# Design review: a nanobody against a Saccharibacteria S26 peptidase

The target is a peptidase S26 domain-containing protein from unclassified Candidatus Saccharibacteria, possibly just one domain of it. Its binding site combines strands and loops, with basic side chains among hydrophobic ones.

Target sequence: MKIYRVTGESMEPTYSPGAILLGSGWVSSRPGRVAVLDSRACTRRTQSATGRNHIKRIRRIDQHGVWVEGDNAESSIDSRHVGYIGLEHIEAVIVKKIA

Starting nanobody: QVQLQESGGGLVMTGGSLRLSCAVSGRTSSIIDIAWFRQAPGKEREFVSGMFWSTDATYSADSVKDRFTISRDKTKNTVYLQMNSLKPEDTAVYYCAADTNYDDVTVISSGSYDYWGQGTQVTVSS

Co-folded model of the target and the binder:
Amino acid sequence: MKIYRVTGESMEPTYSPGAILLGSGWVSSRPGRVAVLDSRACTRRTQSATGRNHIKRIRRIDQHGVWVEGDNAESSIDSRHVGYIGLEHIEAVIVKKIA
Amino acid sequence: QVQLQESGGGLVMTGGSLRLSCAVSGRTSSIIDIAWFRQAPGKEREFVSGMFWSTDATYSADSVKDRFTISRDKTKNTVYLQMNSLKPEDTAVYYCAADTNYDDVTVISSGSYDYWGQGTQVTVSS
Repeated sequence: MKIYRVTGESMEPTYSPGAILLGSGWVSSRPGRVAVLDSRACTRRTQSATGRNHIKRIRRIDQHGVWVEGDNAESSIDSRHVGYIGLEHIEAVIVKKIA
Repeated sequence: QVQLQESGGGLVMTGGSLRLSCAVSGRTSSIIDIAWFRQAPGKEREFVSGMFWSTDATYSADSVKDRFTISRDKTKNTVYLQMNSLKPEDTAVYYCAADTNYDDVTVISSGSYDYWGQGTQVTVSS
């Protein structure tokens, strides 16, 4: 279990900047769940590996991979822009908001 | 660049109080979050309490949330950790750390902070 702080707006209104979340690497990925993704999951190109993470909702998982979207479409770069992502990019699933 | 300098550590009896200070200088506008960590001998650095720089919203580890309060004096660019009801298990070197990397979400661990002070020793005696 890891604790995360939200600084971006891509999951508004579900999670606003300042939210404190509990995430697990052992909870399975399923549609409807919110995932923490590694820095490469939603970039268009060879952005350097900074270790910075993204937070998105899993919309579907199929033979092409994982389709993720931020709940705030206006502030989210996600599968609507970059297509399916590999399952290997999912670091954790959000279990609950703790603050 | 950001520079951090802790002060205010020392020896205190169980049940006592201390206030740590972290002087913050340099490119302070680049700070996203500032936090206190601590490290006891033979243990890894652990998160204590943090503050979002833009909003002053705070969050703390469960083990200290009712006893420790992080705060900030914007006119002095100083962050404080008020530690009350101190216990021997609070004995550690306390570090101030800053994260200057914008992102959607960040894990709260020592690896997420790119600027660190040198630390100040807190010793709680029985």

The nanobody's CDR3 runs along the target strand from K2 to V6 and reaches the loop carrying T7, G8 and S10, next to strand residues H54, I55 and K56. Binder residues D33 and D99 form salt bridges with target R5, while CDR2 covers target G18 and I20.

All structures and binding effects here are predictions, and none of these nanobodies has been made or assayed. Numbering is sequential along each chain and follows no antibody scheme. Each variant alters the reference, meaning the best nanobody so far.

## F52G and I108N

Binder F52, in CDR2, rests against target R5, T7, G18 and I20. In CDR3, I108 lies along target I3 to R5 and shares a backbone hydrogen bond with I3. With glycine and asparagine there, the variant ranks far worse and has no reliable modelled pose. Lost hydrophobic surface is a plausible cause, though the two effects cannot be separated.

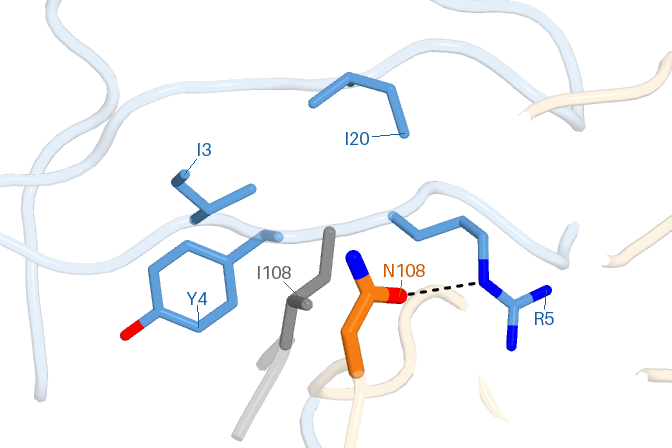
I108N beside target I3, Y4, R5 and I20, with the old side chain gray, the new one orange and target residues blue. Only one of the repeated predictions is pictured each time, with dashes for its possible hydrogen bonds; a bond that most other predictions lack is treated as absent in the text.

## D104Q and Y113Q

Binder D104, in CDR3, forms a salt bridge with target K56, hydrogen-bonds to S10, touches H54 and I55, and pairs its backbone with T7 and G8. Binder Y113 only grazes target R5. Predicted affinity falls sharply, and the binding mode becomes uncertain. Neutral glutamine cannot keep the salt bridge, although Y113Q may also contribute.

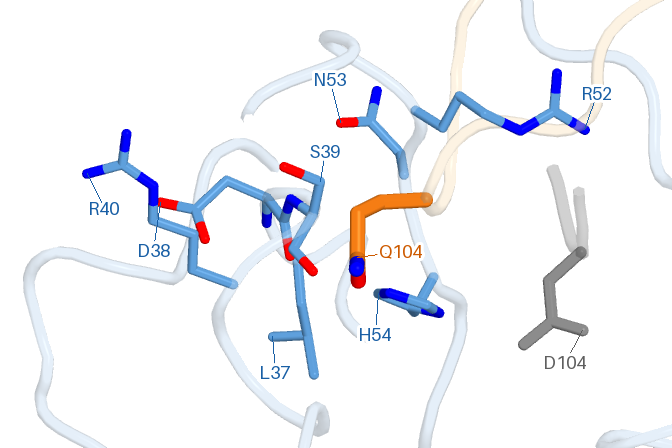
D104Q, overlaid on the reference pose, with target residues including R52, N53 and H54.

## F52Q and V105L

Glutamine replaces the CDR2 ring, and leucine enlarges binder V105, which sits among target Y4, V6, V36 and N53 to I55. The pair comes out far behind in the prediction, without a dependable placement. Crowding at 105 or polarity beside target I20 could be responsible.

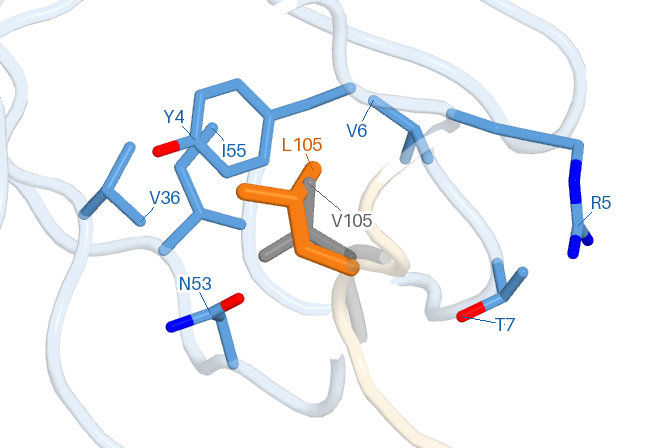
V105L among target Y4, V6, V36, N53 and I55.

## V105I and I108R

Binder V105 gains a methyl group in the same niche, while arginine replaces I108 over target I3 to R5. This variant scores far below the reference, and its contacts cannot be assigned. Arginine may repel target R5, or the niche may be too tight for isoleucine.

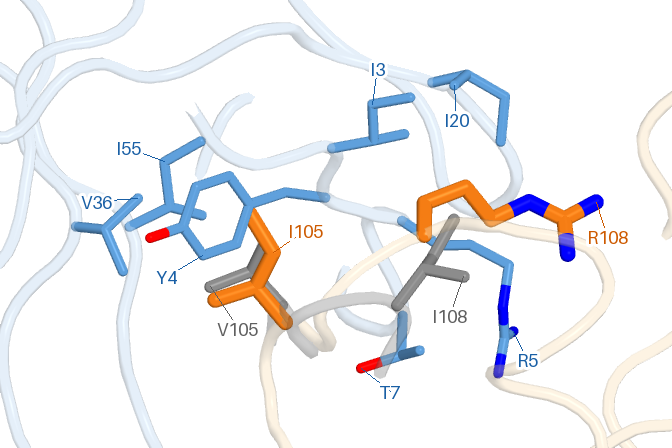
V105I and I108R with target I3, Y4, R5, V36 and I55.

## D104Y and Y113S

Tyrosine replaces the acid facing target K56, and serine replaces binder Y113 at the fringe of target R5. The predicted effect is strongly negative, and no convincing complex emerges. Lost charge and added bulk at 104 are likely contributors, though Y113S is not ruled out.

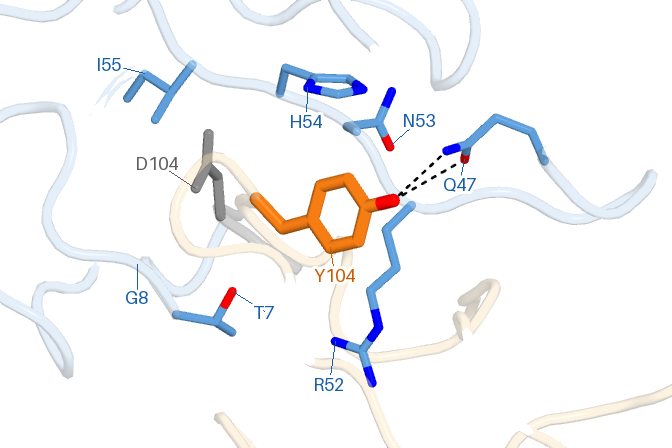
D104Y near target T7, G8, H54 and I55.

## F52Y and Y102F

Binder F52 gains a hydroxyl near target G18 and I20. Binder Y102, whose backbone hydrogen-bonds to target R52, loses one. Together they rank far worse and leave the pose unresolved. The contacts do not explain so large an effect.

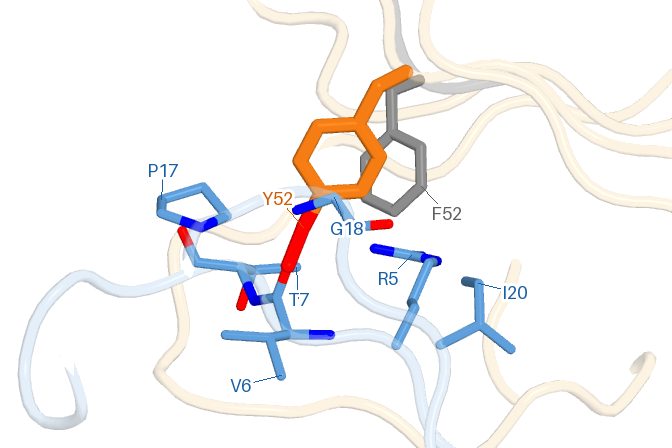
F52Y beside target R5, T7, G18 and I20.

## D104R

This single substitution reverses the charge facing target S10 and K56. Predicted affinity falls steeply, with no trustworthy arrangement of the complex. A long cation probably both crowds the site and repels the lysine.

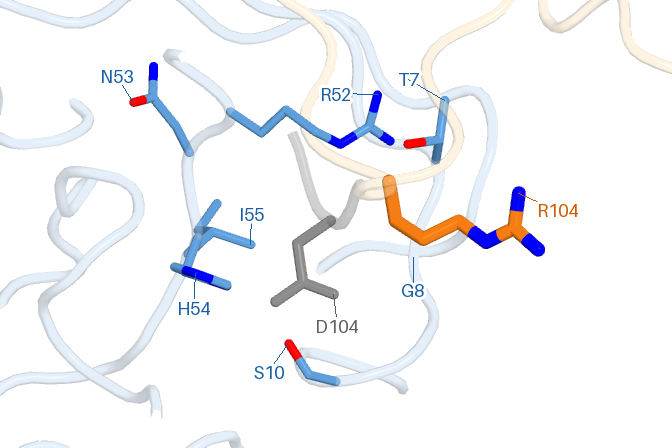
D104R, overlaid on the reference pose, near target T7, G8, S10 and H54.

## D104E

The aspartate that engages target S10 and K56 grows by one methylene. The variant comes out ahead in the prediction and replaces the starting design as the reference.

Binder E104 keeps both interactions and the backbone pairing with target T7 and G8, and adds a hydrogen bond to the backbone of I55. Longer reach plausibly seats the carboxylate better. This appears to outweigh lost hydrogen bonds from binder Y59 to target R5 and from binder D103 to target N53, and the lost contact between binder N101 and target R52.

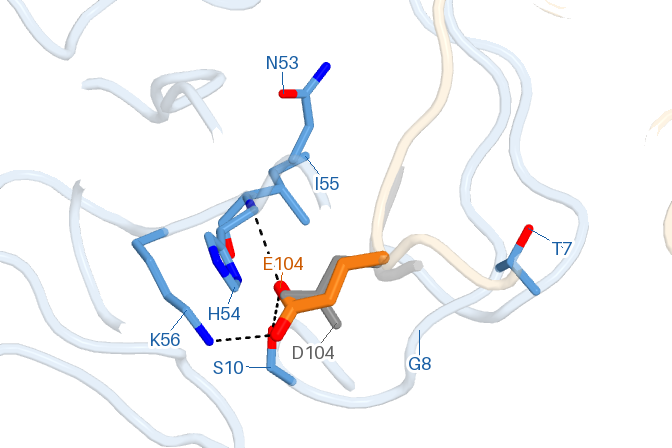
D104E with target T7, G8, S10, I55 and K56.

## F52V and V107E

Binder F52 now touches target R5, G18 and I20, while binder V107, in CDR3, lies against target K2 and Y4. With valine and glutamate respectively, predicted affinity rises, and both substitutions are carried forward.

Binder E107 keeps its neighbours and adds a salt bridge to target K2. Binder V52 retains only target I20, but binder F47 and Y59 gain target I3. Target R5 gains binder I32 and loses packing from T106. The salt bridge may drive the gain, or the smaller valine may let the nanobody settle differently; neither is isolated.

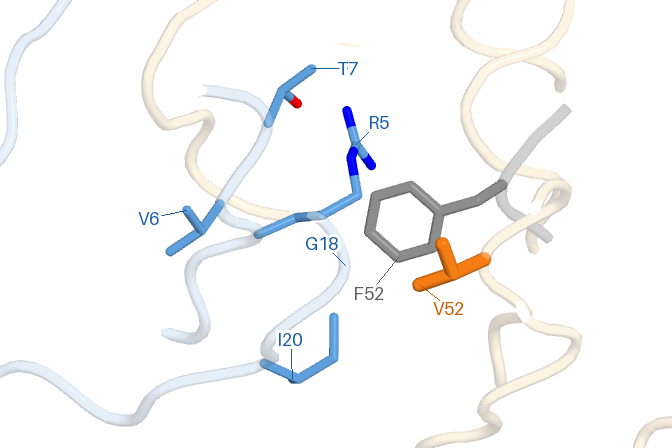
F52V beside target R5, T7, G18 and I20.

## E104I

Isoleucine replaces the glutamate, which in this reference hydrogen-bonds to target S10 and H54 and pairs with K56. The variant scores far below the reference and finds no credible pose. A hydrocarbon side chain can make none of these bonds, which likely explains the drop.

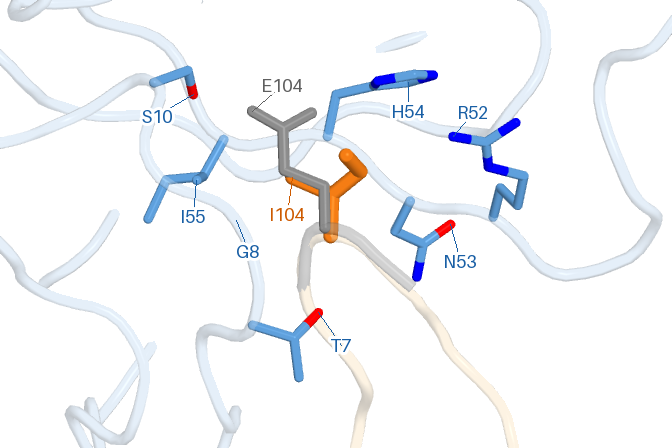
E104I near target G8, S10, H54 and I55.

## Y102M and T106S

Binder Y102 now only skims target T7 and R52, and binder T106 pairs its backbone with target R5. Substituting methionine and serine has a strongly negative predicted effect.

Serine keeps the backbone bond, and methionine hardly reaches target R52. Binder I32 shifts from target R5 to T7, and binder F47 and V52 lose target I3 and I20, while CDR3 gains contacts with target N53 and V36. Losing threonine's strand-favoring branch may loosen the fit, but either substitution could be the cause.

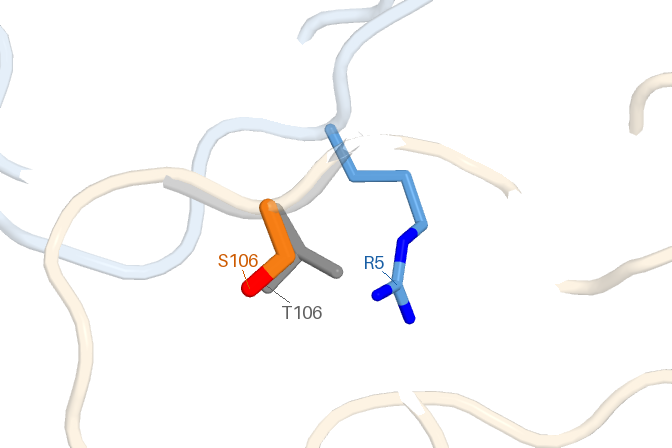
T106S beside target R5.

## I32T and Y59V

Binder I32, in CDR1, leans on target R5, and binder Y59, in CDR2, spans target I3 and I20. With threonine and valine, the design ranks far worse. Threonine makes only glancing contact, and valine reaches just I20. Binder F47 and E104 lose packing with target I3 and I55, though binder V105 gains target V36. Thinner hydrophobic coverage is a likely reason.

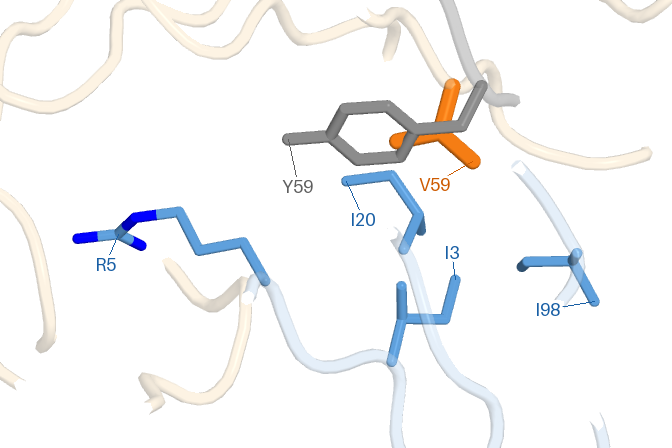
Y59V with target I3, R5 and I20.

## D33E and T106V

Both positions engage target R5, binder D33 through a salt bridge from CDR1 and T106 through its backbone. Lengthening the acid and replacing the hydroxyl with a methyl puts the variant far behind in the prediction, with no reliable binding mode. The geometry around R5 may tolerate little change.

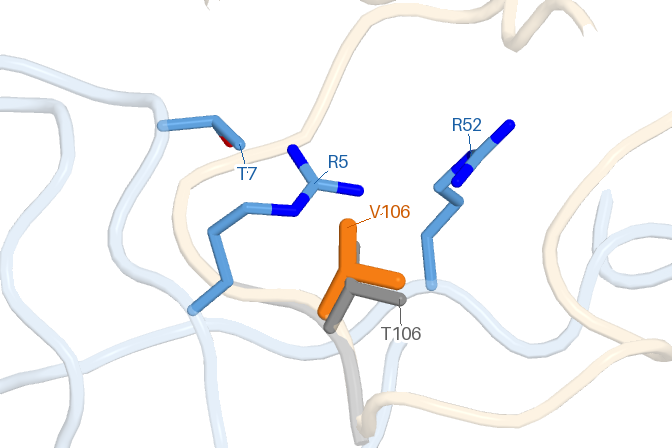
T106V near target R5, T7 and R52.

## D33P

Proline replaces the same aspartate at target R5, this time as a lone substitution. Predicted affinity falls heavily, and the nanobody's placement is uncertain. The missing salt bridge, a distorted CDR1, or both could account for it.

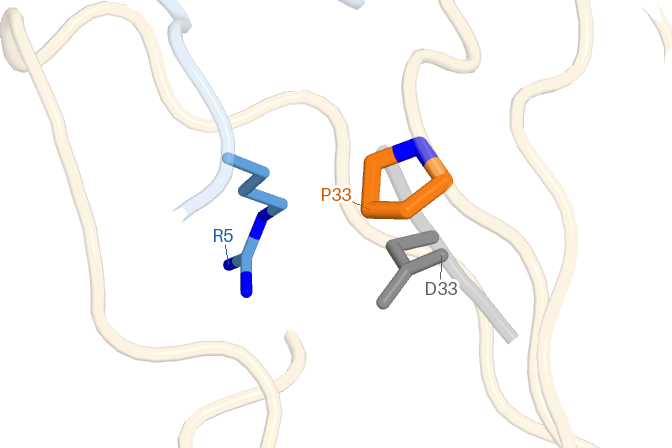
D33P beside target R5.

## N101R and Y102R

Two CDR3 residues become arginine: N101, which has no consistent target contact, and Y102, which brushes target T7 and R52. The pair scores above the reference and is kept. Binder R102 settles against target T7, binder T106 regains packing with target R5, and binder R101 has no regular partner. Neither arginine forms a salt bridge with the target, so better packing or loop shape is the likelier explanation.

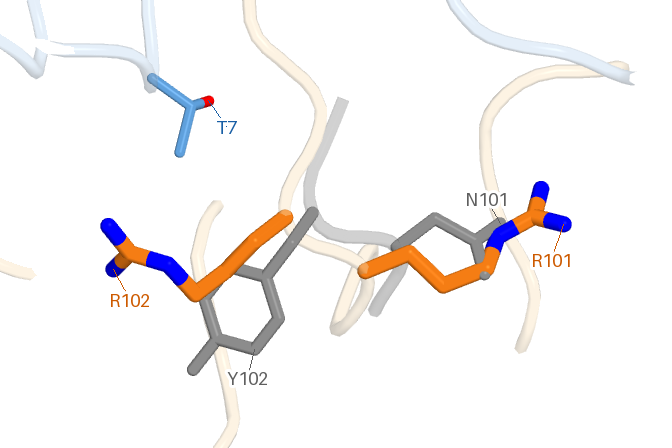
Y102R and N101R with target T7.

## Y59F

Binder Y59, lying across target I3 and I20, loses its hydroxyl. The predicted effect is large and negative, so tyrosine stays. Phenylalanine keeps I20 but loses I3, and binder E104 trades its hydrogen bond with target H54 for one with the I55 backbone. The hydroxyl may help position the ring, though the contacts explain the size of the drop poorly.

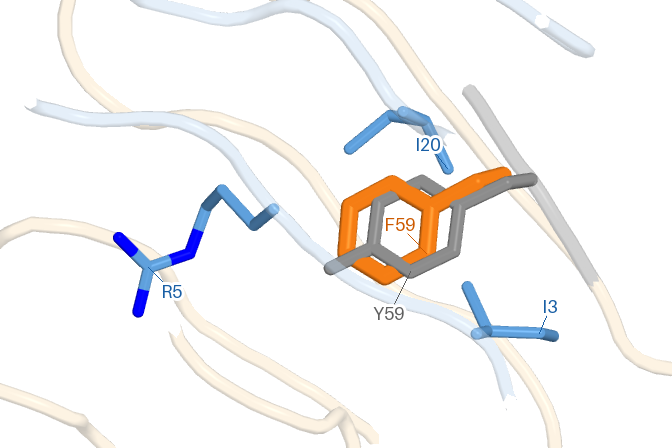
Y59F with target I3, R5 and I20.

## D104E, F52V, V107E, N101R and Y102R together

The best design carries these five substitutions. It ranks far better than the start, and its interface is predicted with confidence.

Final nanobody: QVQLQESGGGLVMTGGSLRLSCAVSGRTSSIIDIAWFRQAPGKEREFVSGMVWSTDATYSADSVKDRFTISRDKTKNTVYLQMNSLKPEDTAVYYCAADTRRDEVTEISSGSYDYWGQGTQVTVSS

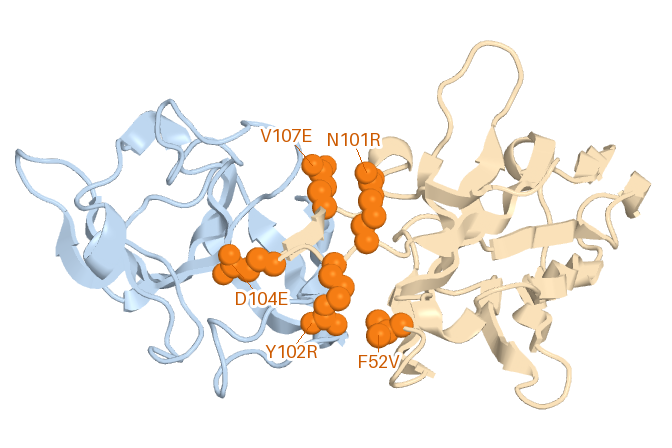
The final complex, with the target pale blue, the binder pale orange and substituted side chains as orange spheres.

The predictions favor a CDR3 whose backbone pairs with target I3, R5, T7 and G8, and acids facing the target's basic residues. Binder position 104 is the clearest case: glutamate is preferred to aspartate beside target S10 and K56, and every non-acidic variant tried ranks far worse. Binder D33 and D99 hold target R5. Binder E107 meets target K2, although it also lies near the like charge of target E91.

Around these charges, the favored binder keeps I32, V105, T106 and I108, with valine at 52, tyrosine at 59 and arginines at 101 and 102. Apart from Y59, those preferences rest on paired substitutions. The predictions argue against proline at 33 and phenylalanine at 59 and, more tentatively, against enlarging 105 or making 108 polar.